# An antibody Fv against a Patescibacteria plasmid stabilization protein

The target was a plasmid stabilization protein from the Patescibacteria group, or possibly one domain of it.

Target sequence: MQAQFLERLKVFLINPSTESLHNHKLNGKFKDFKSINITGDYRAVYSEDQNTISFVFIGTHSQIYG

Starting antibody, numbered sequentially along each chain: VH: QVQLVQSGAEVKKPGSSVKVSCKASGGTLPFLLLSWVRQAPGQGLEWMGWILLVVDVANYAQKFQGRVIITADESSNTAYMELNSLKSEDTAVYYCAKNPAVDTGNFLLIDFSLFHIWGQGTMVTVSS VL: DIVLTQTPLSLPVSLGDQASISCRSSQSDLNSDGNASFHWYLQKPGQSPKLLIYKVSNRASGVPDRFSGSGSGTDFTLKISRVEAEDLGVYFCSQGTSPFSLTFGAGTKLELK

Predicted structure:
């Protein structure tokens, strides 16, 4: 998981809008956060304020939306 | 305590290139994020770009796009800044500076705006 | 890109004076916590810059409490309640608006009359 996260982080830092990341805003309990795909059903949940990026959760789709 | 040590002063001719190194030491350095900032004599500070060493990804200020190349050797915690097609107005002290990054396993915070540790600076003089 | 306008560019003082340095941003940005990614640095003669105040009002480690930062929106201020000789140098504000955009002010030189 760490190596896969670093690979996706590299893609994200080059272009956060890259289609394979599926970067999108979240609703519900994570309404102030966004999500990117890592691998399979795993997502990284993050927030950003101007120049700060915080990855606060890595988990499955059901853990985020369930 | 993390310390940043830069390579020595350089004298260059117009049209040439310069490559400045910055080595980080003195602590645990996961997610090392280094920025380059320059200061012409008697002038203010100009941010040039950053590199996150673990993923070898650099980003550049718009002014320096196409002229600056920032690279890294993660195994030695060293970043490099190469500035091409030098002009006399590139005469400056070039600083590397560390941005904060925190990794606690399931949590990663990266602050790209804040420079909490600075190298000693490298004077680059461009003269014919 | 944002522009940071520092005033004054030169601030002559006597030791013990109160000093106030202004930095105005061309953009009104706020983080979710109400603070901007806005910082102050001090560069003493012959030295590298050093972090003084981060996120508007937080003093960096080892910075004396005679330094205070404040501001919101586009207007930010650094105050020194009683200037000491070690405070002389050039003060720079900085602000970022994204991981790819960061600007410094032109600097304010704090110097003896």
């Amino acid at each position: 998981m760490q190596a896969q996260f670093l690979e996706r982080l590299k893609v994200f830092l080059i272009n956060p809008s890259t289609e394979s990341l599926h970067n999108h805003k979240l609703n519900g309990k994570f309404k102030d956060f966004k999500s990117i795909n890592i691998t399979g059903d795993y997502r990284a949940v993050y927030s950003e304020d101007q120049n700060t990026i915080s990855f606060v959760f890595i988990g499955t789709h059901s853990q985020i939306y369930g | 305590q993390v310390q940043l040590v830069q390579s020595g002063a350089e004298v260059k001719k117009p049209g040439s290139s310069v490559k400045v190194s910055c080595k980080a030491s003195g602590g645990t350095l996961p997610f090392l994020l280094l920025s380059w900032v320059r200061q012409a004599p008697g002038q203010g500070l100009e941010w040039m770009g950053w590199i996150l060493l673990v993923v070898d990804v650099a980003n550049y200020a718009q002014k320096f796009q196409g002229r600056v190349i920032i690279t890294a050797d993660e195994s030695s915690n060293t970043a490099y800044m190469e500035l091409n097609s030098l002009k006399s107005e590139d005469t400056a002290v070039y600083y590397c500076a560390k941005n904060p990054a925190v990794d606690t396993g399931n949590f990663l915070l990266i602050d790209f705006s804040l420079f909490h540790i600075w190298g000693q600076g490298t004077m680059v003089t461009v003269s014919s | 890109d944002i522009v940071l306008t520092q005033t004054p560019l030169s601030l002559p003082v006597s030791l013990g004076d109160q000093a106030s340095i202004s930095c105005r941003s061309s953009q009104s940005d706020l983080n979710s916590d109400g603070n901007a990614s806005f910082h102050w640095y001090l560069q003493k003669p012959g030295q590298s810059p050093k972090l003084l105040i981060y996120k508007v009002s937080n003093r960096a480690s080892g910075v004396p409490d005679r330094f205070s930062g404040s501001g919101s929106g586009t207007d930010f201020t650094l105050k020194i309640s009683r200037v000491e000789a070690e405070d002389l140098g050039v003060y720079f504000c900085s602000q970022g608006t994204s991981p790819f955009s960061l600007t410094f002010g032109a600097g304010t030189k704090l110097e003896l009359k």

All structures and binding outcomes described here were computed, and none was measured in an experiment.

## CDR-H3 and the target strand

The first candidate combined heavy-chain I110T with light-chain T97K and P99N. Heavy-chain Ile110 had formed a backbone-to-backbone hydrogen bond with target Ile53. Light-chain Thr97 had bonded through its backbone to target Asn51, while Pro99 had only grazed target Gln50, Asn51 and Ile53.

Predicted binding strength was lower than for the starting design. The complex could not be modelled reliably, so the new contacts were unknown. A polar threonine may have been a poor neighbour for the hydrophobic Ile53, but either light-chain replacement could also have been responsible.

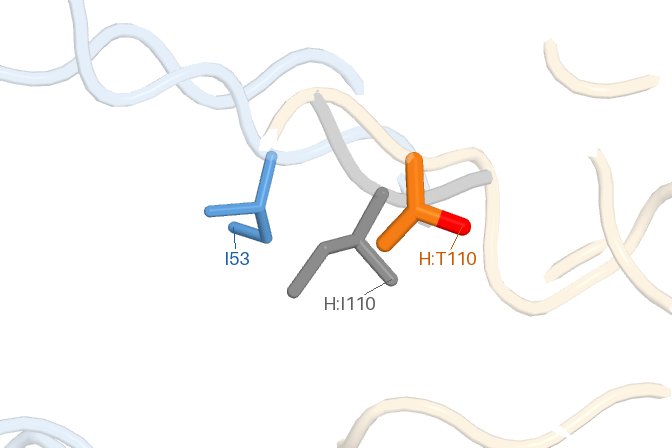
Heavy-chain I110T is shown beside target Ile53, with the old side chain in gray, the new one in orange and the target in blue. Here and below, any dashes link polar atoms that lie close in one sampled model; the discussion ignores those that don't recur across predictions.

The next candidate carried heavy-chain L108I and I110Y with light-chain G96A. Heavy-chain Leu108 had rested against target Phe5 and Phe55 and paired its backbone with that of Phe55, as Ile110 did with target Ile53. Light-chain Gly96 had brushed target Gln50 and Asn51.

Computed affinity worsened sharply, and no dependable pose emerged. Isoleucine branches closer to the backbone than leucine, and tyrosine is much bulkier than isoleucine, so the paired segment may have been distorted. The individual effects could not be separated.

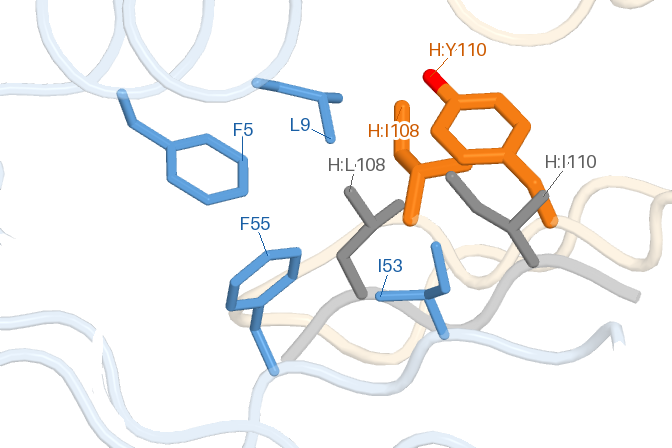
Heavy-chain L108I and I110Y are shown with target Phe5, Leu9, Ile53 and Phe55.

Heavy-chain W50V, I110E and F112H were then tested together. Trp50 had made no lasting contact with the target, and Ile110 had bonded to the backbone of target Ile53. Phe112 had paired its backbone with target Asn51 and lain against both Asn51 and Ile53.

This variant was predicted to bind far worse, again with an uncertain pose. Placing a charge and a polar ring near target Ile53 was plausibly costly, although removing the large tryptophan might also have unsettled the antibody's own loops.

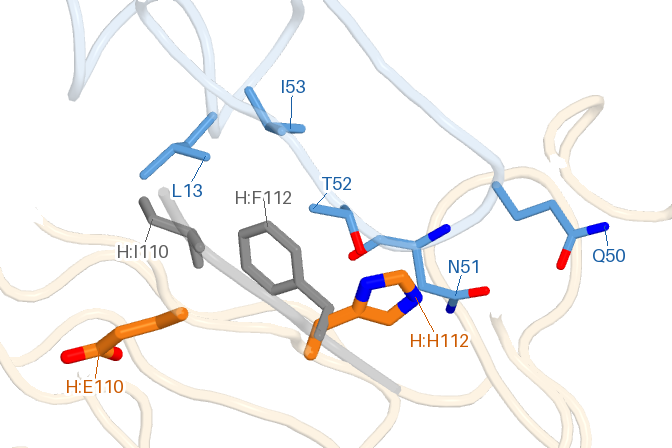
Heavy-chain F112H and I110E, laid onto the earlier design's pose, are shown with target Leu13, Gln50, Asn51, Thr52 and Ile53.

Heavy-chain F107N, made alone, replaced an aromatic ring that had leaned on target Val56. Modelled binding strength seemed about level with that of the best design so far, still the starting antibody. Asn107 continued to touch Val56, which suggested that this contact did not require a ring. Elsewhere, light-chain Asn31 lost its packing against target Asp49, and light-chain Ser32 its backbone hydrogen bond to that residue.

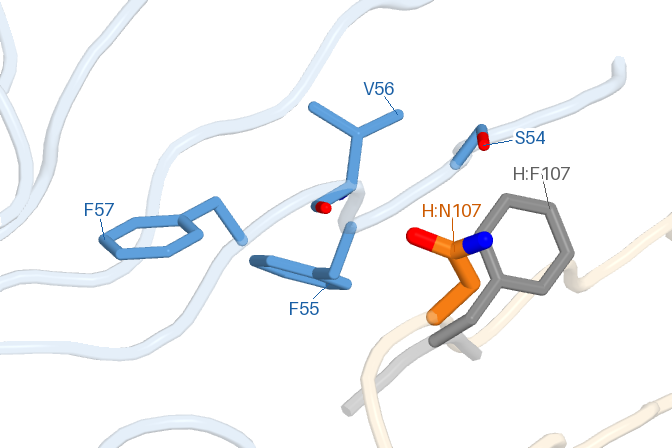
Heavy-chain F107N is shown with target Ser54, Phe55, Val56 and Phe57.

Another candidate joined F107N to heavy-chain L52A and light-chain S98H. Besides the contact of heavy-chain Phe107 with target Val56, these affected the glancing contact of heavy-chain Leu52 with target Leu9 and Leu13, and the backbone hydrogen bond of light-chain Ser98 to target Asn51.

Predicted affinity fell, and the antibody could not be placed with confidence. Because F107N had been tolerated alone, the likelier causes were the shortened side chain at 52, the bulkier one at 98, or the combination.

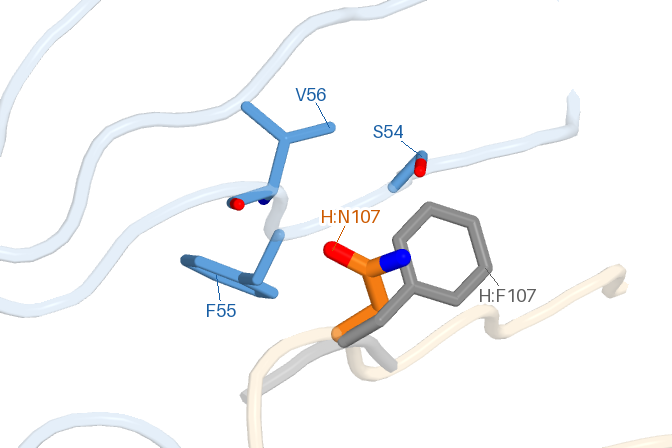
Heavy-chain F107N is shown with target Ser54, Phe55 and Val56.

Heavy-chain D111E lengthened an acidic side chain that had scarcely reached target Asn51 and Thr52. The variant was predicted to bind about as well, and the starting design was retained. Glu111 lay against Asn51 and formed a hydrogen bond with Thr52. Such a bond may gain little when it merely replaces bonds to water.

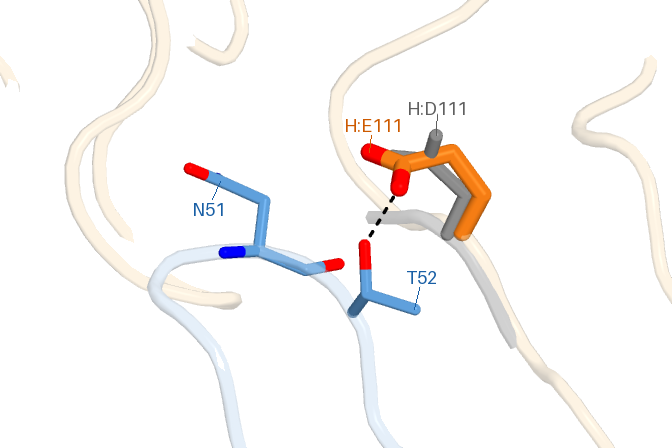
Heavy-chain D111E is shown with target Asn51 and Thr52.

## CDR-H1, CDR-H2 and the target helix

Heavy-chain F31H changed a CDR-H1 residue that had covered target Leu6. Computed binding strength was lower than for the best design so far, and the pose became unreliable. Histidine keeps a flat ring but is smaller and more polar than phenylalanine, so it was probably a poorer partner for leucine.

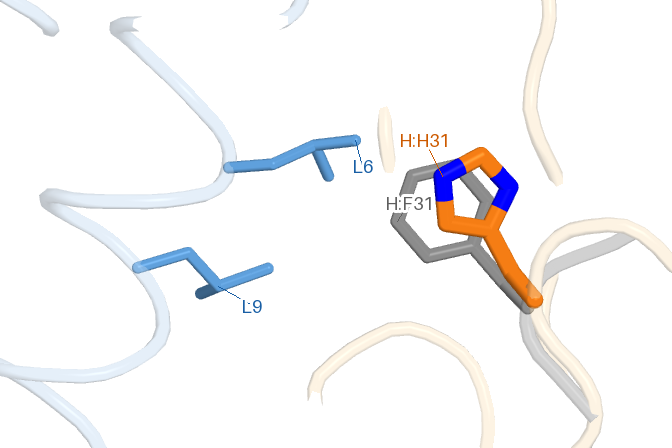
Heavy-chain F31H is shown with target Leu6 and Leu9.

In CDR-H2, heavy-chain V57M replaced a valine that had nestled against target Lys10, Leu13 and Ile14. Predicted affinity worsened, with no trustworthy model of the contacts. Both residues are hydrophobic, so shape seemed to matter: the long, flexible methionine may not have fitted where the compact valine had.

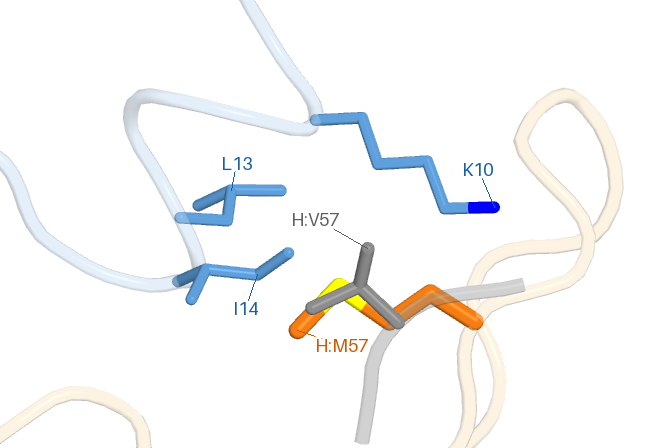
Heavy-chain V57M is shown with target Lys10, Leu13 and Ile14.

## The light-chain loops

Light-chain L30R, S98N and F100D formed the next candidate. Leu30 had lightly touched target Gln50, Ser98 had bonded through its backbone to target Asn51, and Phe100 had grazed target Leu13.

The variant was predicted to bind about as well and was not carried forward. Asn98 kept the backbone bond, while neither Arg30 nor Asp100 engaged the target consistently. Hydrogen bonds from light-chain Ser32 to target Asp49 and from light-chain Thr97 to target Asn51 disappeared. These contacts therefore seemed to contribute little, unless their loss was offset.

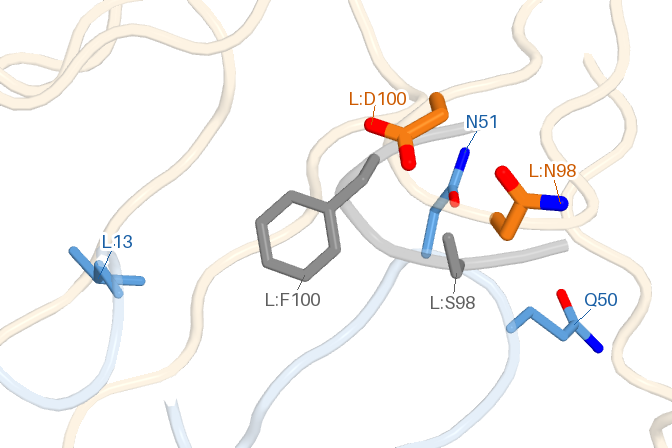
Light-chain S98N and F100D are shown with target Leu13, Gln50 and Asn51.

Light-chain P99R, made alone, replaced the CDR-L3 proline that had made only marginal contact with target Gln50, Asn51 and Ile53. Predicted binding strength was far higher than for the starting antibody, and this candidate became the best design so far.

Arg99 formed a salt bridge with target Glu48, lay along target Leu13 and donated a hydrogen bond to the Leu13 backbone. Arginine combines a long, partly nonpolar stem with a positive, hydrogen-bonding tip. That combination probably let it engage both the helix and the acidic strand residue, which proline could not do.

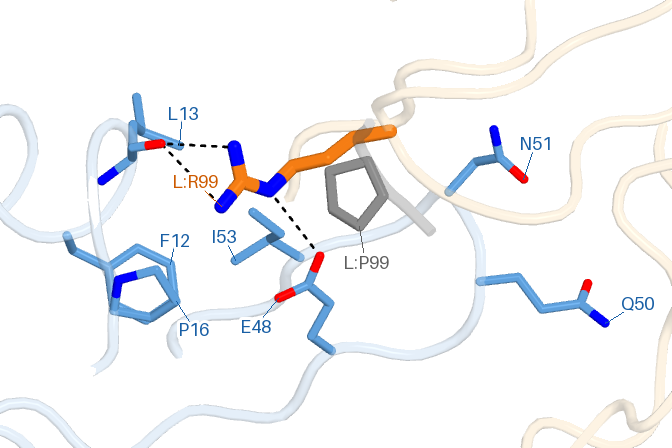
Light-chain P99R is shown with target Phe12, Leu13, Pro16, Glu48, Gln50, Asn51 and Ile53.

With Arg99 in place, light-chain D33S removed a negative charge that had sat close to target Asp49. Computed affinity was essentially maintained, and the replacement was not kept. Ser33 made only faint contact with Asp49. The repulsion had presumably been weak, perhaps because water screened it.

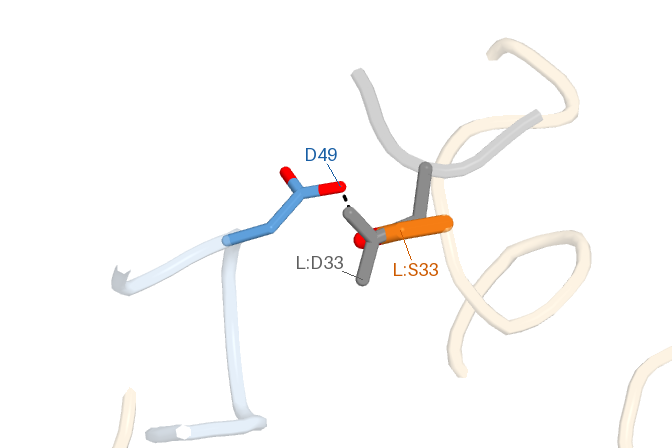
Light-chain D33S is shown with target Asp49.

## CDR-H3 and its light-chain neighbours

Heavy-chain F112V shortened the residue that had paired with the backbone of target Asn51 and pressed against Asn51 and Ile53. The variant was predicted to bind worse than the best design so far.

Val112 preserved both interactions with Asn51 but no longer reached Ile53. Light-chain Arg99 also lost its packing against target Leu13, which was contacted instead by heavy-chain Leu52, Val57 and Asn59. The large ring had apparently both covered Ile53 and helped to position the surrounding loops.

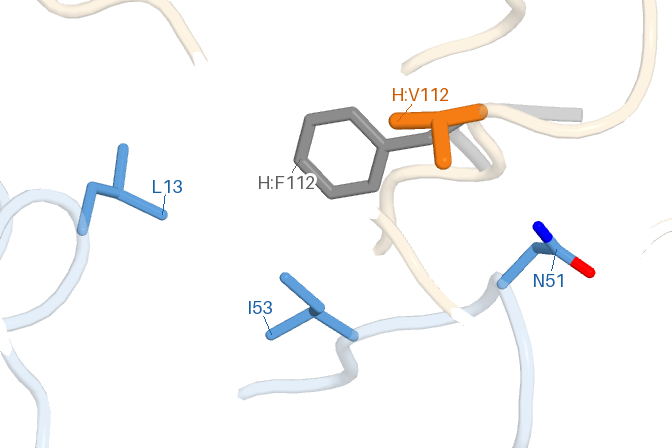
Heavy-chain F112V is shown with target Leu13, Asn51 and Ile53.

The following candidate combined heavy-chain F107Y with light-chain D29L and D33S. Heavy-chain Phe107 had contacted target Val56, light-chain Asp29 had skimmed target Gln50, and light-chain Asp33 had lain near the like charge of target Asp49.

Modelled binding strength was lower. Tyr107 still met Val56, Leu29 bonded through its backbone to Gln50, and Ser33 stayed clear of the target. Light-chain Asn31 gained contacts with Asp49 and Gln50, while backbone bonding to target Asn51 shifted from light-chain Thr97 and Ser98 to Gly96. The light-chain loops may have settled less favorably, but the contacts did not single out a cause.

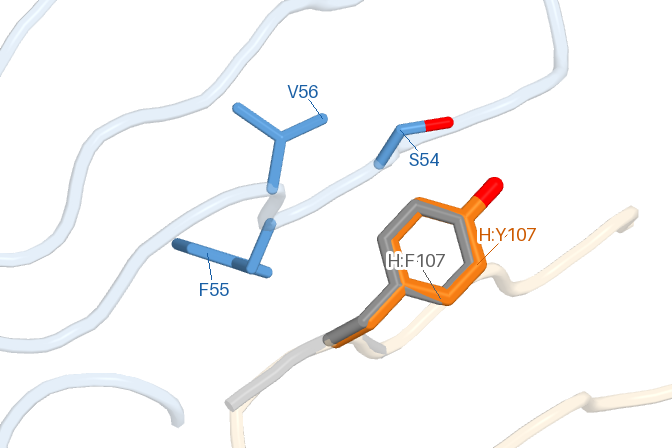
Heavy-chain F107Y is shown with target Ser54, Phe55 and Val56.

Heavy-chain I110A trimmed the residue whose backbone had bonded to target Ile53. Predicted affinity worsened.

Ala110 kept that bond, but heavy-chain Leu108 lost its packing against target Phe5 and Phe55, and heavy-chain Leu109 no longer rested on target Thr52. New contacts from heavy-chain Trp50 and Val57 to target Leu13, and from heavy-chain Phe107 to Phe55, evidently did not compensate. This single replacement suggested that side-chain bulk at 110 held the neighbouring residues in place.

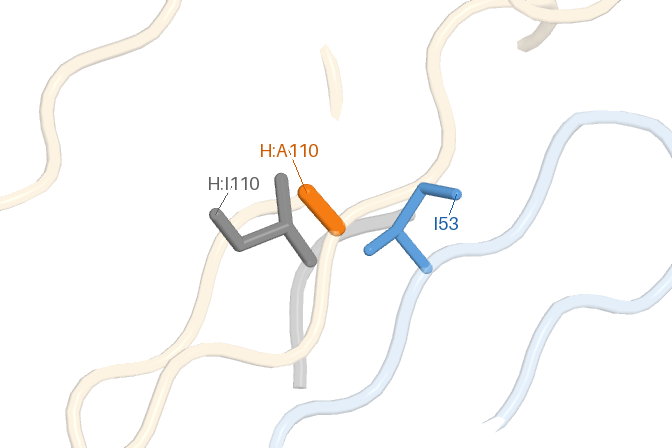
Heavy-chain I110A is shown with target Ile53.

Heavy-chain F107Y and I110L were next combined with light-chain T97Y. The original residues had, respectively, touched target Val56, paired with the backbone of target Ile53 and made a backbone hydrogen bond to target Asn51.

This variant was predicted to bind better and became the best design so far. The new residues all kept those same interactions, so the contacts did not explain the gain. Leucine preserved the size and hydrophobicity of position 110, consistent with the earlier candidates, but no replacement could be credited individually.

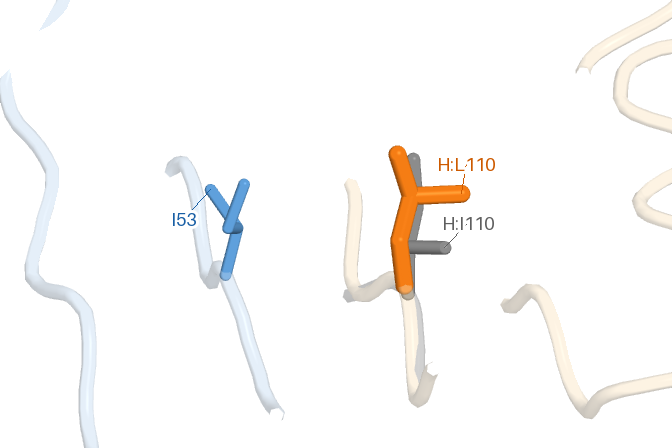
Heavy-chain I110L is shown with target Ile53.

On that background, heavy-chain L114I was tested with light-chain N31L and F38L. Light-chain Asn31 had just brushed target Asp49 and Gln50, and the other positions had made no persistent target contact.

Computed binding strength seemed unchanged, and these replacements were not adopted. Leu31 fitted more closely against Asp49 and Gln50, while Ile114 and Leu38 remained uninvolved. Heavy-chain Asp111 gained a hydrogen bond to target Thr52, and light-chain Leu30 a backbone bond to Gln50. Extra contact with this polar region appeared to be worth little.

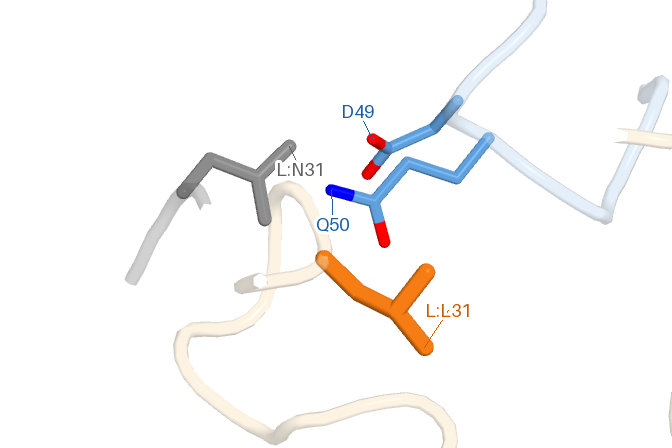
Light-chain N31L is shown with target Asp49 and Gln50, with the old binder laid onto the new pose.

## The complex as a whole

The best design overall carried heavy-chain F107Y and I110L with light-chain T97Y and P99R. It was predicted to bind far better than the starting antibody, and its interface was modelled with confidence.

Final sequence: VH: QVQLVQSGAEVKKPGSSVKVSCKASGGTLPFLLLSWVRQAPGQGLEWMGWILLVVDVANYAQKFQGRVIITADESSNTAYMELNSLKSEDTAVYYCAKNPAVDTGNYLLLDFSLFHIWGQGTMVTVSS VL: DIVLTQTPLSLPVSLGDQASISCRSSQSDLNSDGNASFHWYLQKPGQSPKLLIYKVSNRASGVPDRFSGSGSGTDFTLKISRVEAEDLGVYFCSQGYSRFSLTFGAGTKLELK

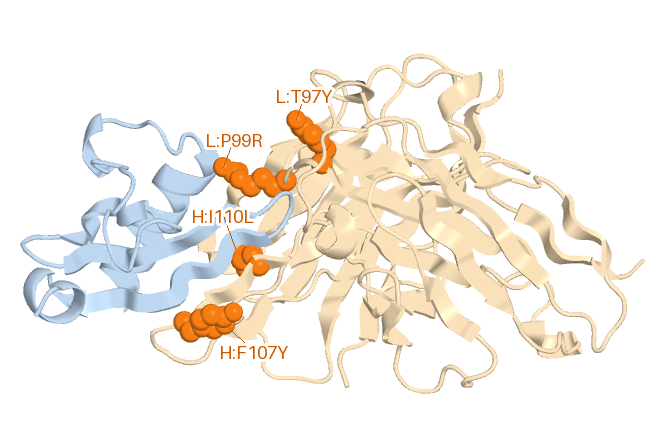
The whole final complex is shown with the target in pale blue, the binder in pale orange and the side chains that differ from the start as orange spheres.

The predictions favored a CDR-H3 that paired its backbone with target Asn51, Ile53 and Phe55 through heavy-chain positions 112, 110 and 108. Side chains mattered even where that pairing survived. The preferred set was a large aromatic residue at 112, leucine or isoleucine at 110, and leucine at 108 against target Phe5 and Phe55, although Leu108 was never replaced alone. Heavy-chain positions 107 and 111 were more permissive.

On the target helix, the predictions favored heavy-chain Phe31 against Leu6 and a compact heavy-chain Val57 beside Lys10 and Ile14. The clearest gain came from light-chain Arg99, which linked target Leu13 and Glu48.

The changes to avoid, by these predictions, were shrinking heavy-chain 110 or 112, making heavy-chain 31 more polar and lengthening heavy-chain 57. Polar, charged or aromatic residues at heavy-chain 110 also fared poorly, though they were tested only in combinations. Adding contacts or relieving charge repulsion around target Asp49 and Gln50 brought no predicted benefit.